Student: The target is the outer-membrane lipoprotein LolB from Burkholderiales: MPSNPARRTPTMAWPAALPLLAALLAGCATPPPPAGEGAEPAWSGRLALLVQAEPPQRASVAFDLRGRPQRGELLLSGPLGQTLAQVRWDEAGAWLQRPDGTAERHPDMAALTEALTGAALPLAALFDWLDGRPTEVAGWKLLDLDAAAGRLHARRHAPAPLVDLRVAWQPGRP

The starting minibinder is: SDETDLEMLEVMYDQFLEYLKANGLEGLDPNSEEFKERFYDFRKNFFGDDAEEVFEKFWKKNQ

In silico complex, binder last:
């Protein structure tokens, strides 16, 4: 007895068909980063975000993150690895580009993540958490962190609305 | 909270349906044990083993 799985429209922010092909051809995925250099930190995995606003904001995507809080890149991808958005930031600002050619410039990653999801995300703490350091952030509780298993669960209880963030990634060293 | 975790499972369920489509499994019967097992495995990366009770609550609610 199905519980209406087909009834749920997937919460998708992007039309999928045509931008997928363009994103593949425009591919930042083609030139790999230089191998063997003192490589900057990088993580690959999936994230799920719930912002309990009215209406609720929801996202579940694959990600590839690299860099550091002051400068980095984040690639967001759908279920088959199709690019949904590329984000870059440095000390001058934050920039998001989508496969259809639209682009957004923001003063920093807090502004970009707030515009994208409805809640400013704590980027510096996220880097610490992914590296297994349980840094405290005002307004957030770290409910689970197991970097050896590649799992974190963080929740913002203040300010409203509530934000629930879960990340699962491929762990580095055990 | 259970309510927040159930809502998060709804988010993951929507993504799972897209994953099935992308992998040629659209025809998998939503009532089958195989469907349940595949979704259980899909969400496991986020919840670990200690969230099994919430998964079963979600499953019963959505039968």
């Amino acid at each position: 007895m199905p519980s209406n799985p087909a009834r749920r429209t997937p919460t998708m922010a992007w039309p999928a068909a045509l931008p997928l092909l363009a994103a593949l051809l425009a591919g930042c995925a083609t030139p790999p980063p230089p191998a063997g250099e003192g490589a900057e930190p990088a993580w690959s995995g999936r994230l799920a975000l719930l912002v309990q606003a009215e209406p609720p904001q929801r996202a579940s995507v694959a990600f590839d993150l690299r860099g550091r809080p002051q400068r980095g890149e984040l690639l967001l991808s759908g279920p088959l690895g199709q690019t949904l958005a590329q984000v870059r930031w440095d000390e001058a600002g934050a920039w998001l580009q989508r496969p259809d050619g639209t682009a957004e410039r923001h003063p920093d990653m807090a502004a970009l993540t707030e515009a994208l999801t409805g809640a400013a995300l704590p980027l510096a703490a996220l880097f610490d958490w992914l590296d297994g350091r349980p840094t405290e952030v005002a307004g957030w509780k770290l409910l689970d962190l197991d970097a050896a298993a590649g799992r974190l669960h963080a929740r913002r209880h203040a300010p409203a609305p509530l934000v629930d963030l879960r990340v699962a990634w491929q762990p580095g060293r055990p | 909270s259970d309510e927040t975790d159930l809502e998060m499972l709804e988010v993951m369920y929507d993504q799972f349906l897209e994953y099935l489509k992308a992998n040629g499994l659209e025809g998998l019967d939503p009532n089958s044990e195989e469907f349940k097992e595949r979704f259980y495995d899909f969400r496991k990366n986020f919840f670990g083993d200690d969230a099994e009770e919430v998964f079963e609550k979600f499953w019963k609610k959505n039968q």

Tutor: Every structure and outcome here is predicted, and none rests on a binding measurement.

Student: What do the binder substitutions p.Thr4Tyr and p.Met12Tyr do?

Tutor: They are predicted to be very harmful. In helix 1, Thr4 rests against target Asp164, while Met12 grazes target Ala48 and Arg166. The variant cannot be placed reliably, so crowding by the larger rings is only a guess.

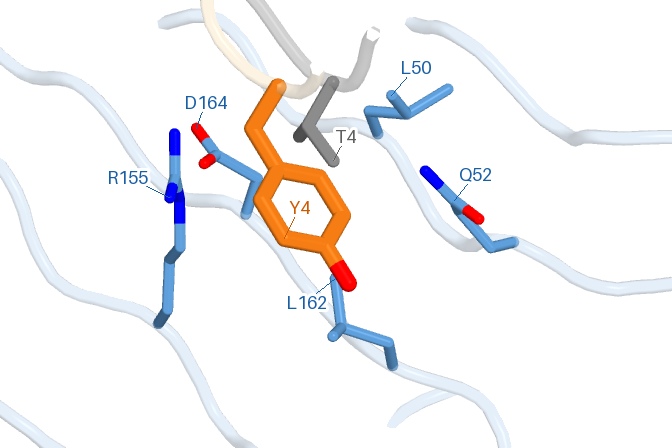
Binder p.Thr4Tyr near target Arg155, Leu162 and Asp164, with the old side chain gray, the new one orange and target residues blue. These views use one predicted model apiece and draw its polar contacts as dashes; the discussion ignores those that don't recur across predictions.

Student: How about p.Glu10Lys with p.Phe46His?

Tutor: The calculation strongly disfavors them. Glu10 forms a salt bridge with target Arg58, and Phe46, in helix 2, lies across target strand residues Arg46 to Ala48 and Arg166 to Ala168. No dependable pose emerges for the variant. Lysine may repel the arginine, and histidine may cover the strands poorly.

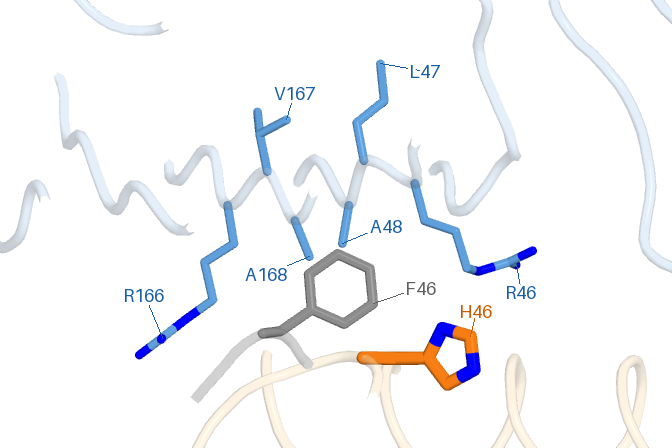
Binder p.Phe46His, laid onto the earlier pose, near target Arg46, Ala48, Arg166 and Ala168.

Student: And p.Asn45Glu alone?

Tutor: It is predicted to be harmless, but brings no gain and is not kept. Asparagine only brushes target Arg151 and Ala168, and glutamate only brushes target Arg46 and Ala168, forming no salt bridge.

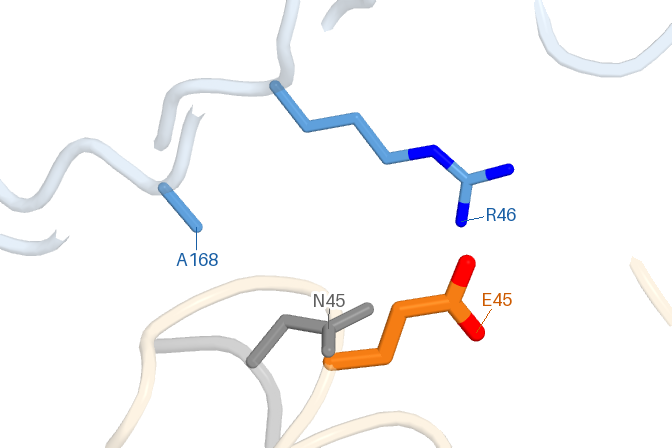
Binder p.Asn45Glu beside target Arg46 and Ala168.

Student: What happens with p.Glu18Leu and p.Tyr19Leu?

Tutor: Predicted affinity is higher, and this becomes the baseline, the design that further substitutions build on. The old helix 1 residues hardly reach target Pro79, whereas both leucines settle against it. Binder Met12 also gains packing with target Ala48 and Arg166. Aliphatic side chains probably suit the nonpolar ring of this loop proline, though neither leucine can be credited alone.

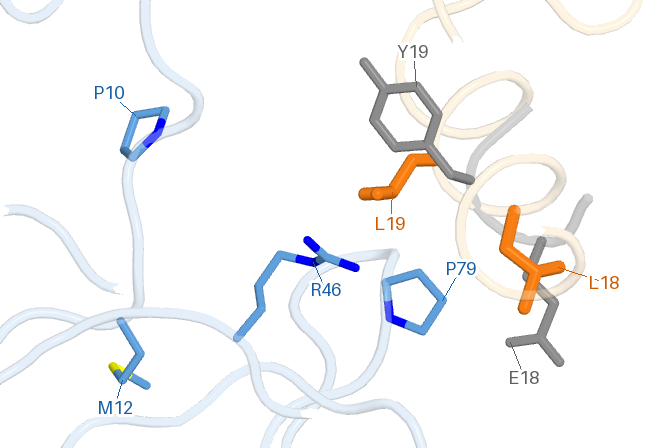
Binder p.Glu18Leu and p.Tyr19Leu near target Arg46 and Pro79.

Student: What about p.Gln15Glu with p.Asn45Gln?

Tutor: The pair is expected to help, and both enter the baseline. Gln15 simply leans on target Ser60. Glu15 adds a hydrogen bond to it, plus packing and a salt bridge with target Arg46. Binder position 45 still only skims the target, so the new charge pair is the likelier cause.

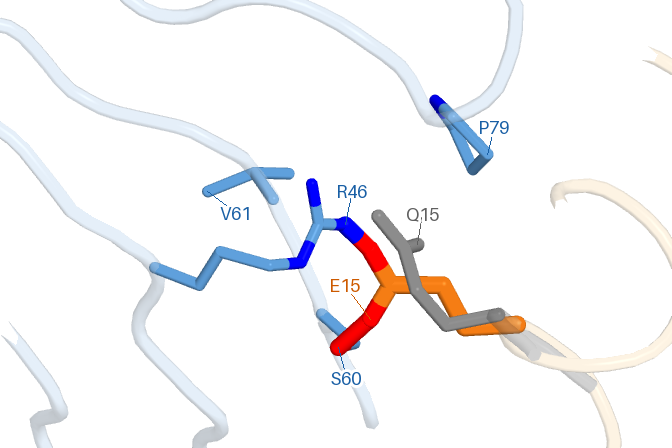
Binder p.Gln15Glu with target Arg46, Ser60, Val61 and Pro79.

Student: How do p.Ala22Tyr and p.Phe47Gln fare?

Tutor: They are far inferior by the score. Ala22 touches target Leu80, and tyrosine reaches target Pro79 too, while Gln47 meets target Arg166 as phenylalanine does. These contacts do not explain the drop. Bulk beside the loop, or losing an aromatic face against arginine, might be responsible.

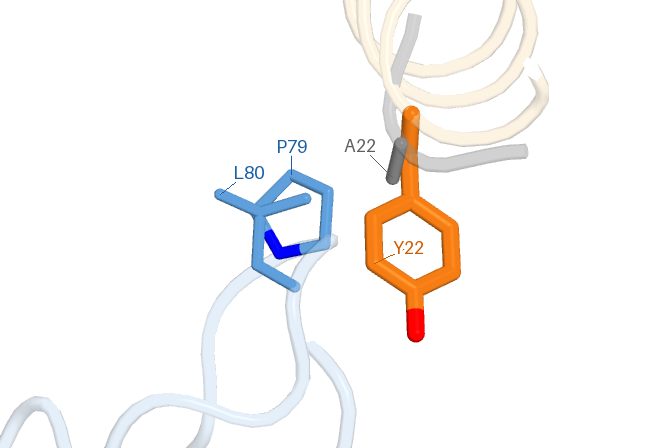
Binder p.Ala22Tyr beside target Pro79 and Leu80.

Student: And p.Glu10Tyr with p.Ala22Val?

Tutor: Predicted affinity is much lower. Tyr10 gives up the salt bridge to target Arg58 and finds no lasting contact, while Val22 stays against target Leu80. The lost charge may matter, as may valine's weaker preference for helices.

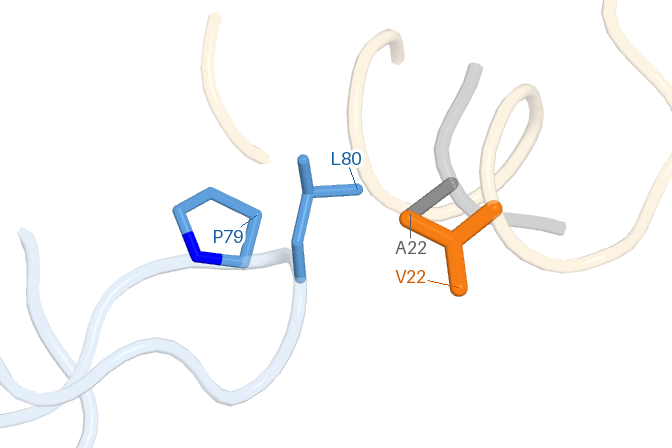
Binder p.Ala22Val beside target Pro79 and Leu80.

Student: What does p.Thr4Ile do by itself?

Tutor: It is favored by the calculation and joins the baseline. Threonine lies against target Arg155 and Asp164, and isoleucine keeps both while adding target Leu162. Replacing a hydroxyl with a longer hydrocarbon branch plausibly gives that leucine a hydrophobic partner.

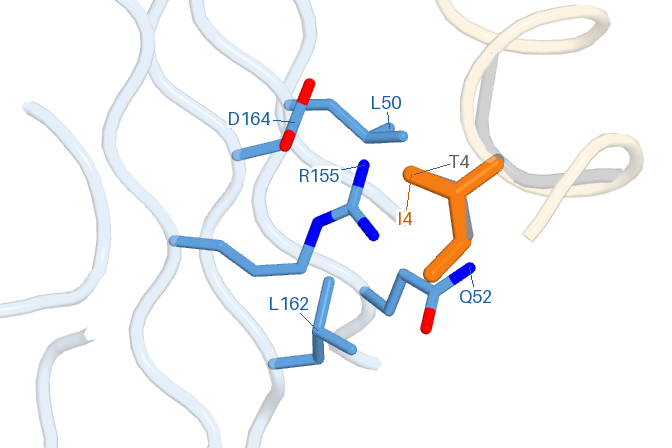
Binder p.Thr4Ile among target Arg155, Leu162 and Asp164.

Student: What of p.Asp2Glu, p.Val11Ile and p.Lys36Arg together?

Tutor: Predicted affinity is about the same, so the baseline stands. Binder positions 2 and 36 have no stable contact before or after. Val11 touches target Arg58, and isoleucine extends to target Leu50 as well. Losses elsewhere, including binder Glu7's hydrogen bond to target Gln52, may offset the gains.

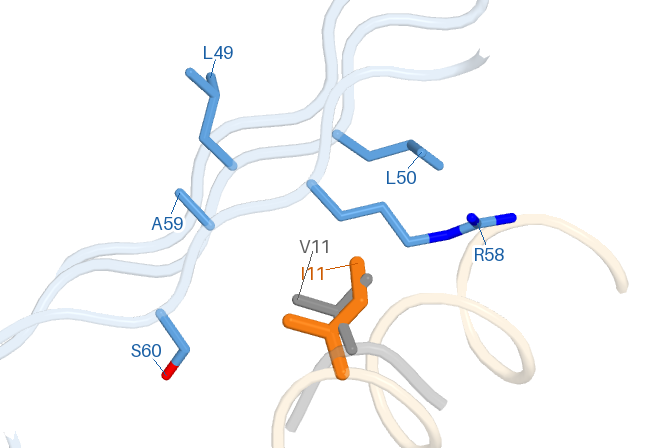
Binder p.Val11Ile near target Leu50, Arg58 and Ser60.

Student: And p.Tyr40Phe?

Tutor: It is expected neither to help nor to hurt, and is not carried forward. Neither ring engages the target steadily from this helix 2 position, so the hydroxyl seems unimportant to the interface.

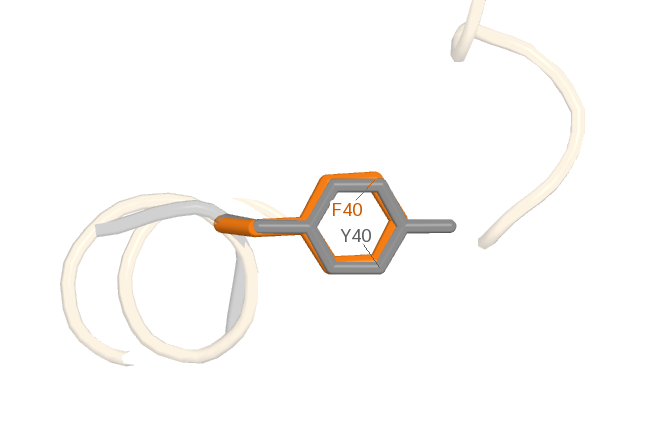
Binder p.Tyr40Phe, with no target residue close enough to draw.

Student: How does the trial of p.Val11Ser, p.Leu19Ile and p.Phe46Met turn out?

Tutor: It is strongly disfavored by the calculation. Yet Ser11 still meets target Arg58, Ile19 still meets target Pro79, and Met46 keeps the strand contacts and the backbone hydrogen bond to target Arg166. Elsewhere, binder Asp5 loses a salt bridge to target Arg155, and binder Glu7 loses its hydrogen bond to target Gln52 and its packing on target Arg58. The fit may be looser, but no single substitution can be blamed.

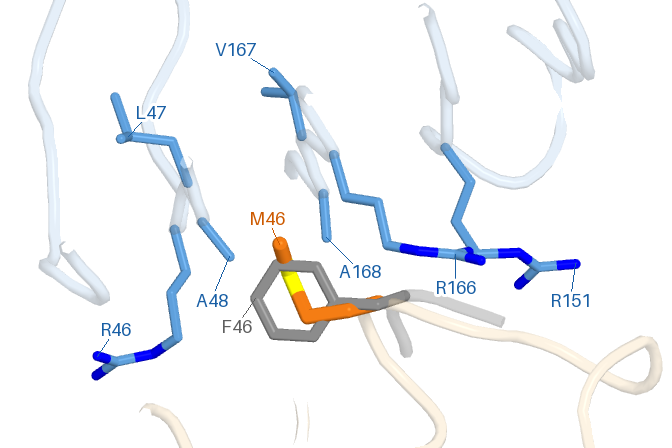
Binder p.Phe46Met near target Arg46, Ala48, Arg166 and Ala168.

Student: What about p.Ile4Leu with p.Met8Ser?

Tutor: These are expected to hurt. Leu4 keeps target Arg155 and Leu162 but loses Asp164. Met8 fits against target Ala48, Leu49 and Asp164, whereas serine scarcely reaches the surface, and the binder shifts. A short polar side chain probably leaves that space underfilled.

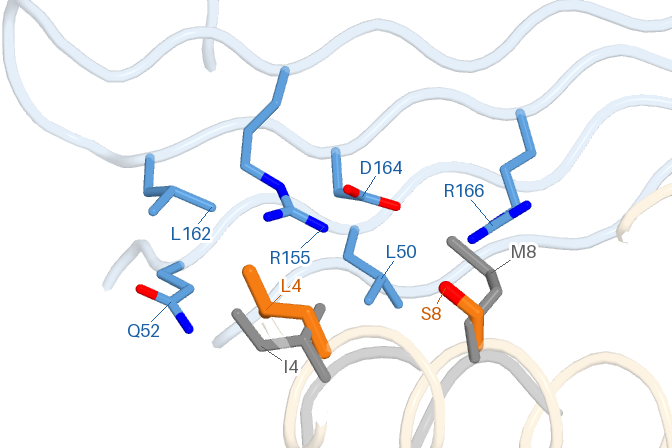
Binder p.Ile4Leu and p.Met8Ser near target Arg155, Leu162 and Asp164, with the old binder laid onto the new pose.

Student: And p.Glu10Asp?

Tutor: It is level with the baseline by the score, so Glu10 stays. In this baseline glutamate only grazes target Arg58. Aspartate makes a salt bridge with it, but binder Glu7 stops packing against the same arginine, and the effects may cancel.

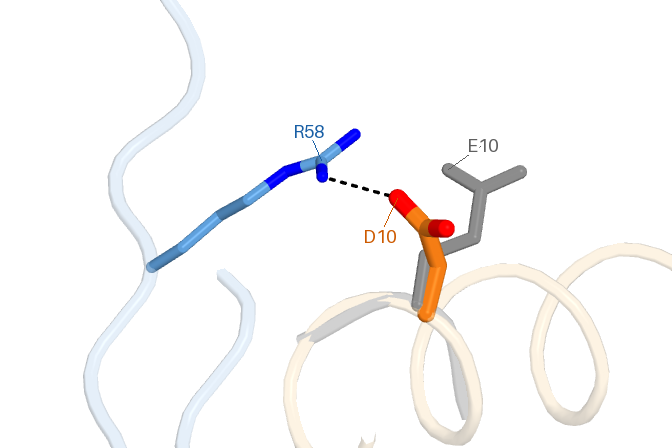
Binder p.Glu10Asp beside target Arg58.

Student: What comes of p.Ile4Val, p.Leu18Ile and p.Ala22Ile?

Tutor: The set is predicted to be harmful. Each retains its target partners: Arg155, Leu162 and Asp164 for position 4, Pro79 for 18, and Pro79 and Leu80 for 22. Binder Met12 comes away from target Arg166, but the contacts otherwise explain little. Added beta-branching at 18 and 22 might strain the helix.

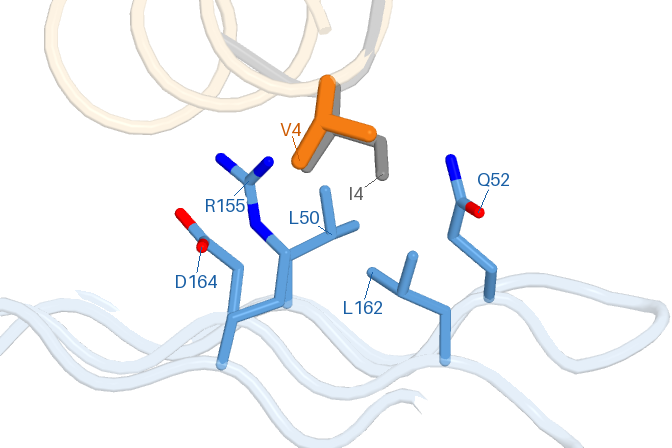
Binder p.Ile4Val near target Arg155, Leu162 and Asp164, with the old binder laid onto the new pose.

Student: How about p.Val11Ile, p.Met12Leu and p.Asn23Glu?

Tutor: This variant is superior by the score, and all three enter the baseline. Ile11 adds target Leu50 to its contact with Arg58. Leu12 keeps target Ala48 but releases Arg166, which binder Met8 picks up. Position 23 has no steady contact either way. Since p.Val11Ile also appears in a trial with no net change, the benefit may depend on its companions.

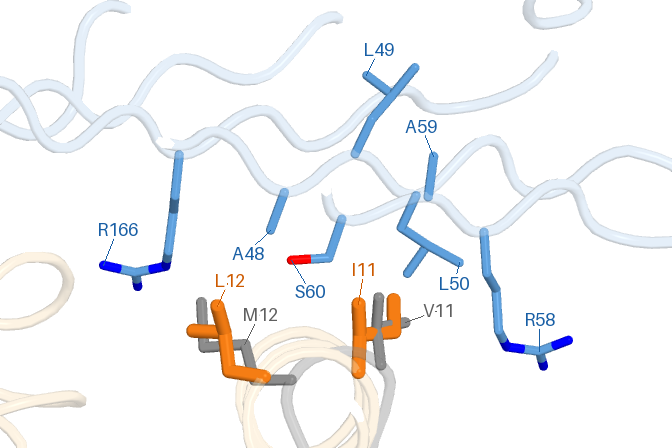
Binder p.Val11Ile and p.Met12Leu near target Ala48, Leu50, Arg58 and Arg166.

Student: And p.Met8Phe, p.Ile11Glu and p.Leu19Phe?

Tutor: They are expected to hurt greatly. Phe8 trades target Asp164 for Leu50. Glu11 forms a salt bridge with target Arg58 and touches Ser60, but leaves Leu50. Phe19 merely brushes target Arg46 and Pro79, where leucine packs. The rigid rings may fit poorly, and the new charge pair does not rescue the combination.

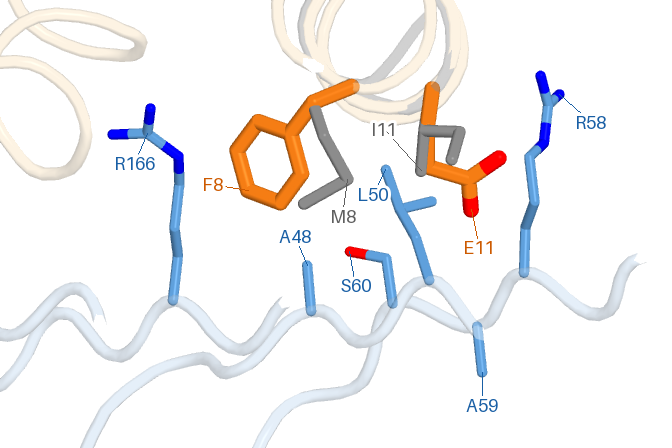
Binder p.Ile11Glu and p.Met8Phe near target Ala48, Leu50 and Arg58, with the old binder laid onto the new pose.

Student: Which design is best overall?

Tutor: The one carrying p.Thr4Ile, p.Val11Ile, p.Met12Leu, p.Gln15Glu, p.Glu18Leu, p.Tyr19Leu, p.Asn23Glu and p.Asn45Gln. It is far superior to the start by the score, and its interface is predicted with confidence.

Its sequence is: SDEIDLEMLEILYDEFLLLLKAEGLEGLDPNSEEFKERFYDFRKQFFGDDAEEVFEKFWKKNQ

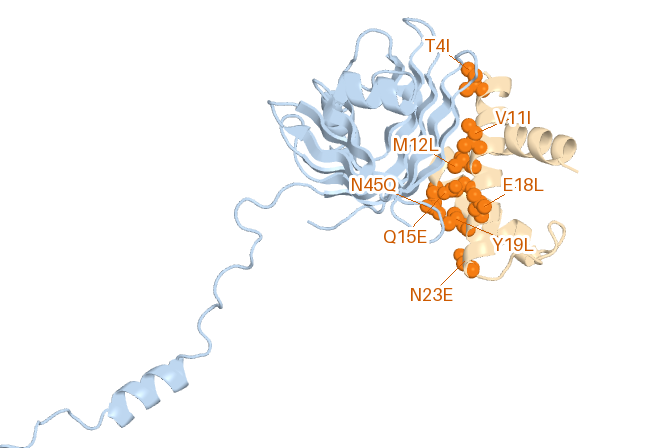
The final complex, with the target pale blue, the binder pale orange and side chains that differ from the start as orange spheres.

Student: So what does this target want from a binder?

Tutor: The predictions favor aliphatic side chains along helix 1: Ile4 against target Leu162, Met8 and Leu12 over target Ala48, Ile11 against target Leu50, and Leu18 and Leu19 around target Pro79. Of these, only Ile4 shows its benefit in isolation.

They also favor acids facing the target's arginines, with binder Asp5 paired to Arg155 and Arg166, binder Glu7 to Arg58, and binder Glu15 to Arg46. The favored design keeps a small Ala22 by target Leu80 and, on helix 2, aromatic Phe46 across the strands and Phe47 on target Arg166.

The calculation disfavors variants that enlarge binder position 22, replace either of those phenylalanines, remove the acid at 10, put polar residues at 8 or 11, or introduce aromatic rings at 4, 8 or 12. These warnings all come from combined substitutions, so each one is tentative.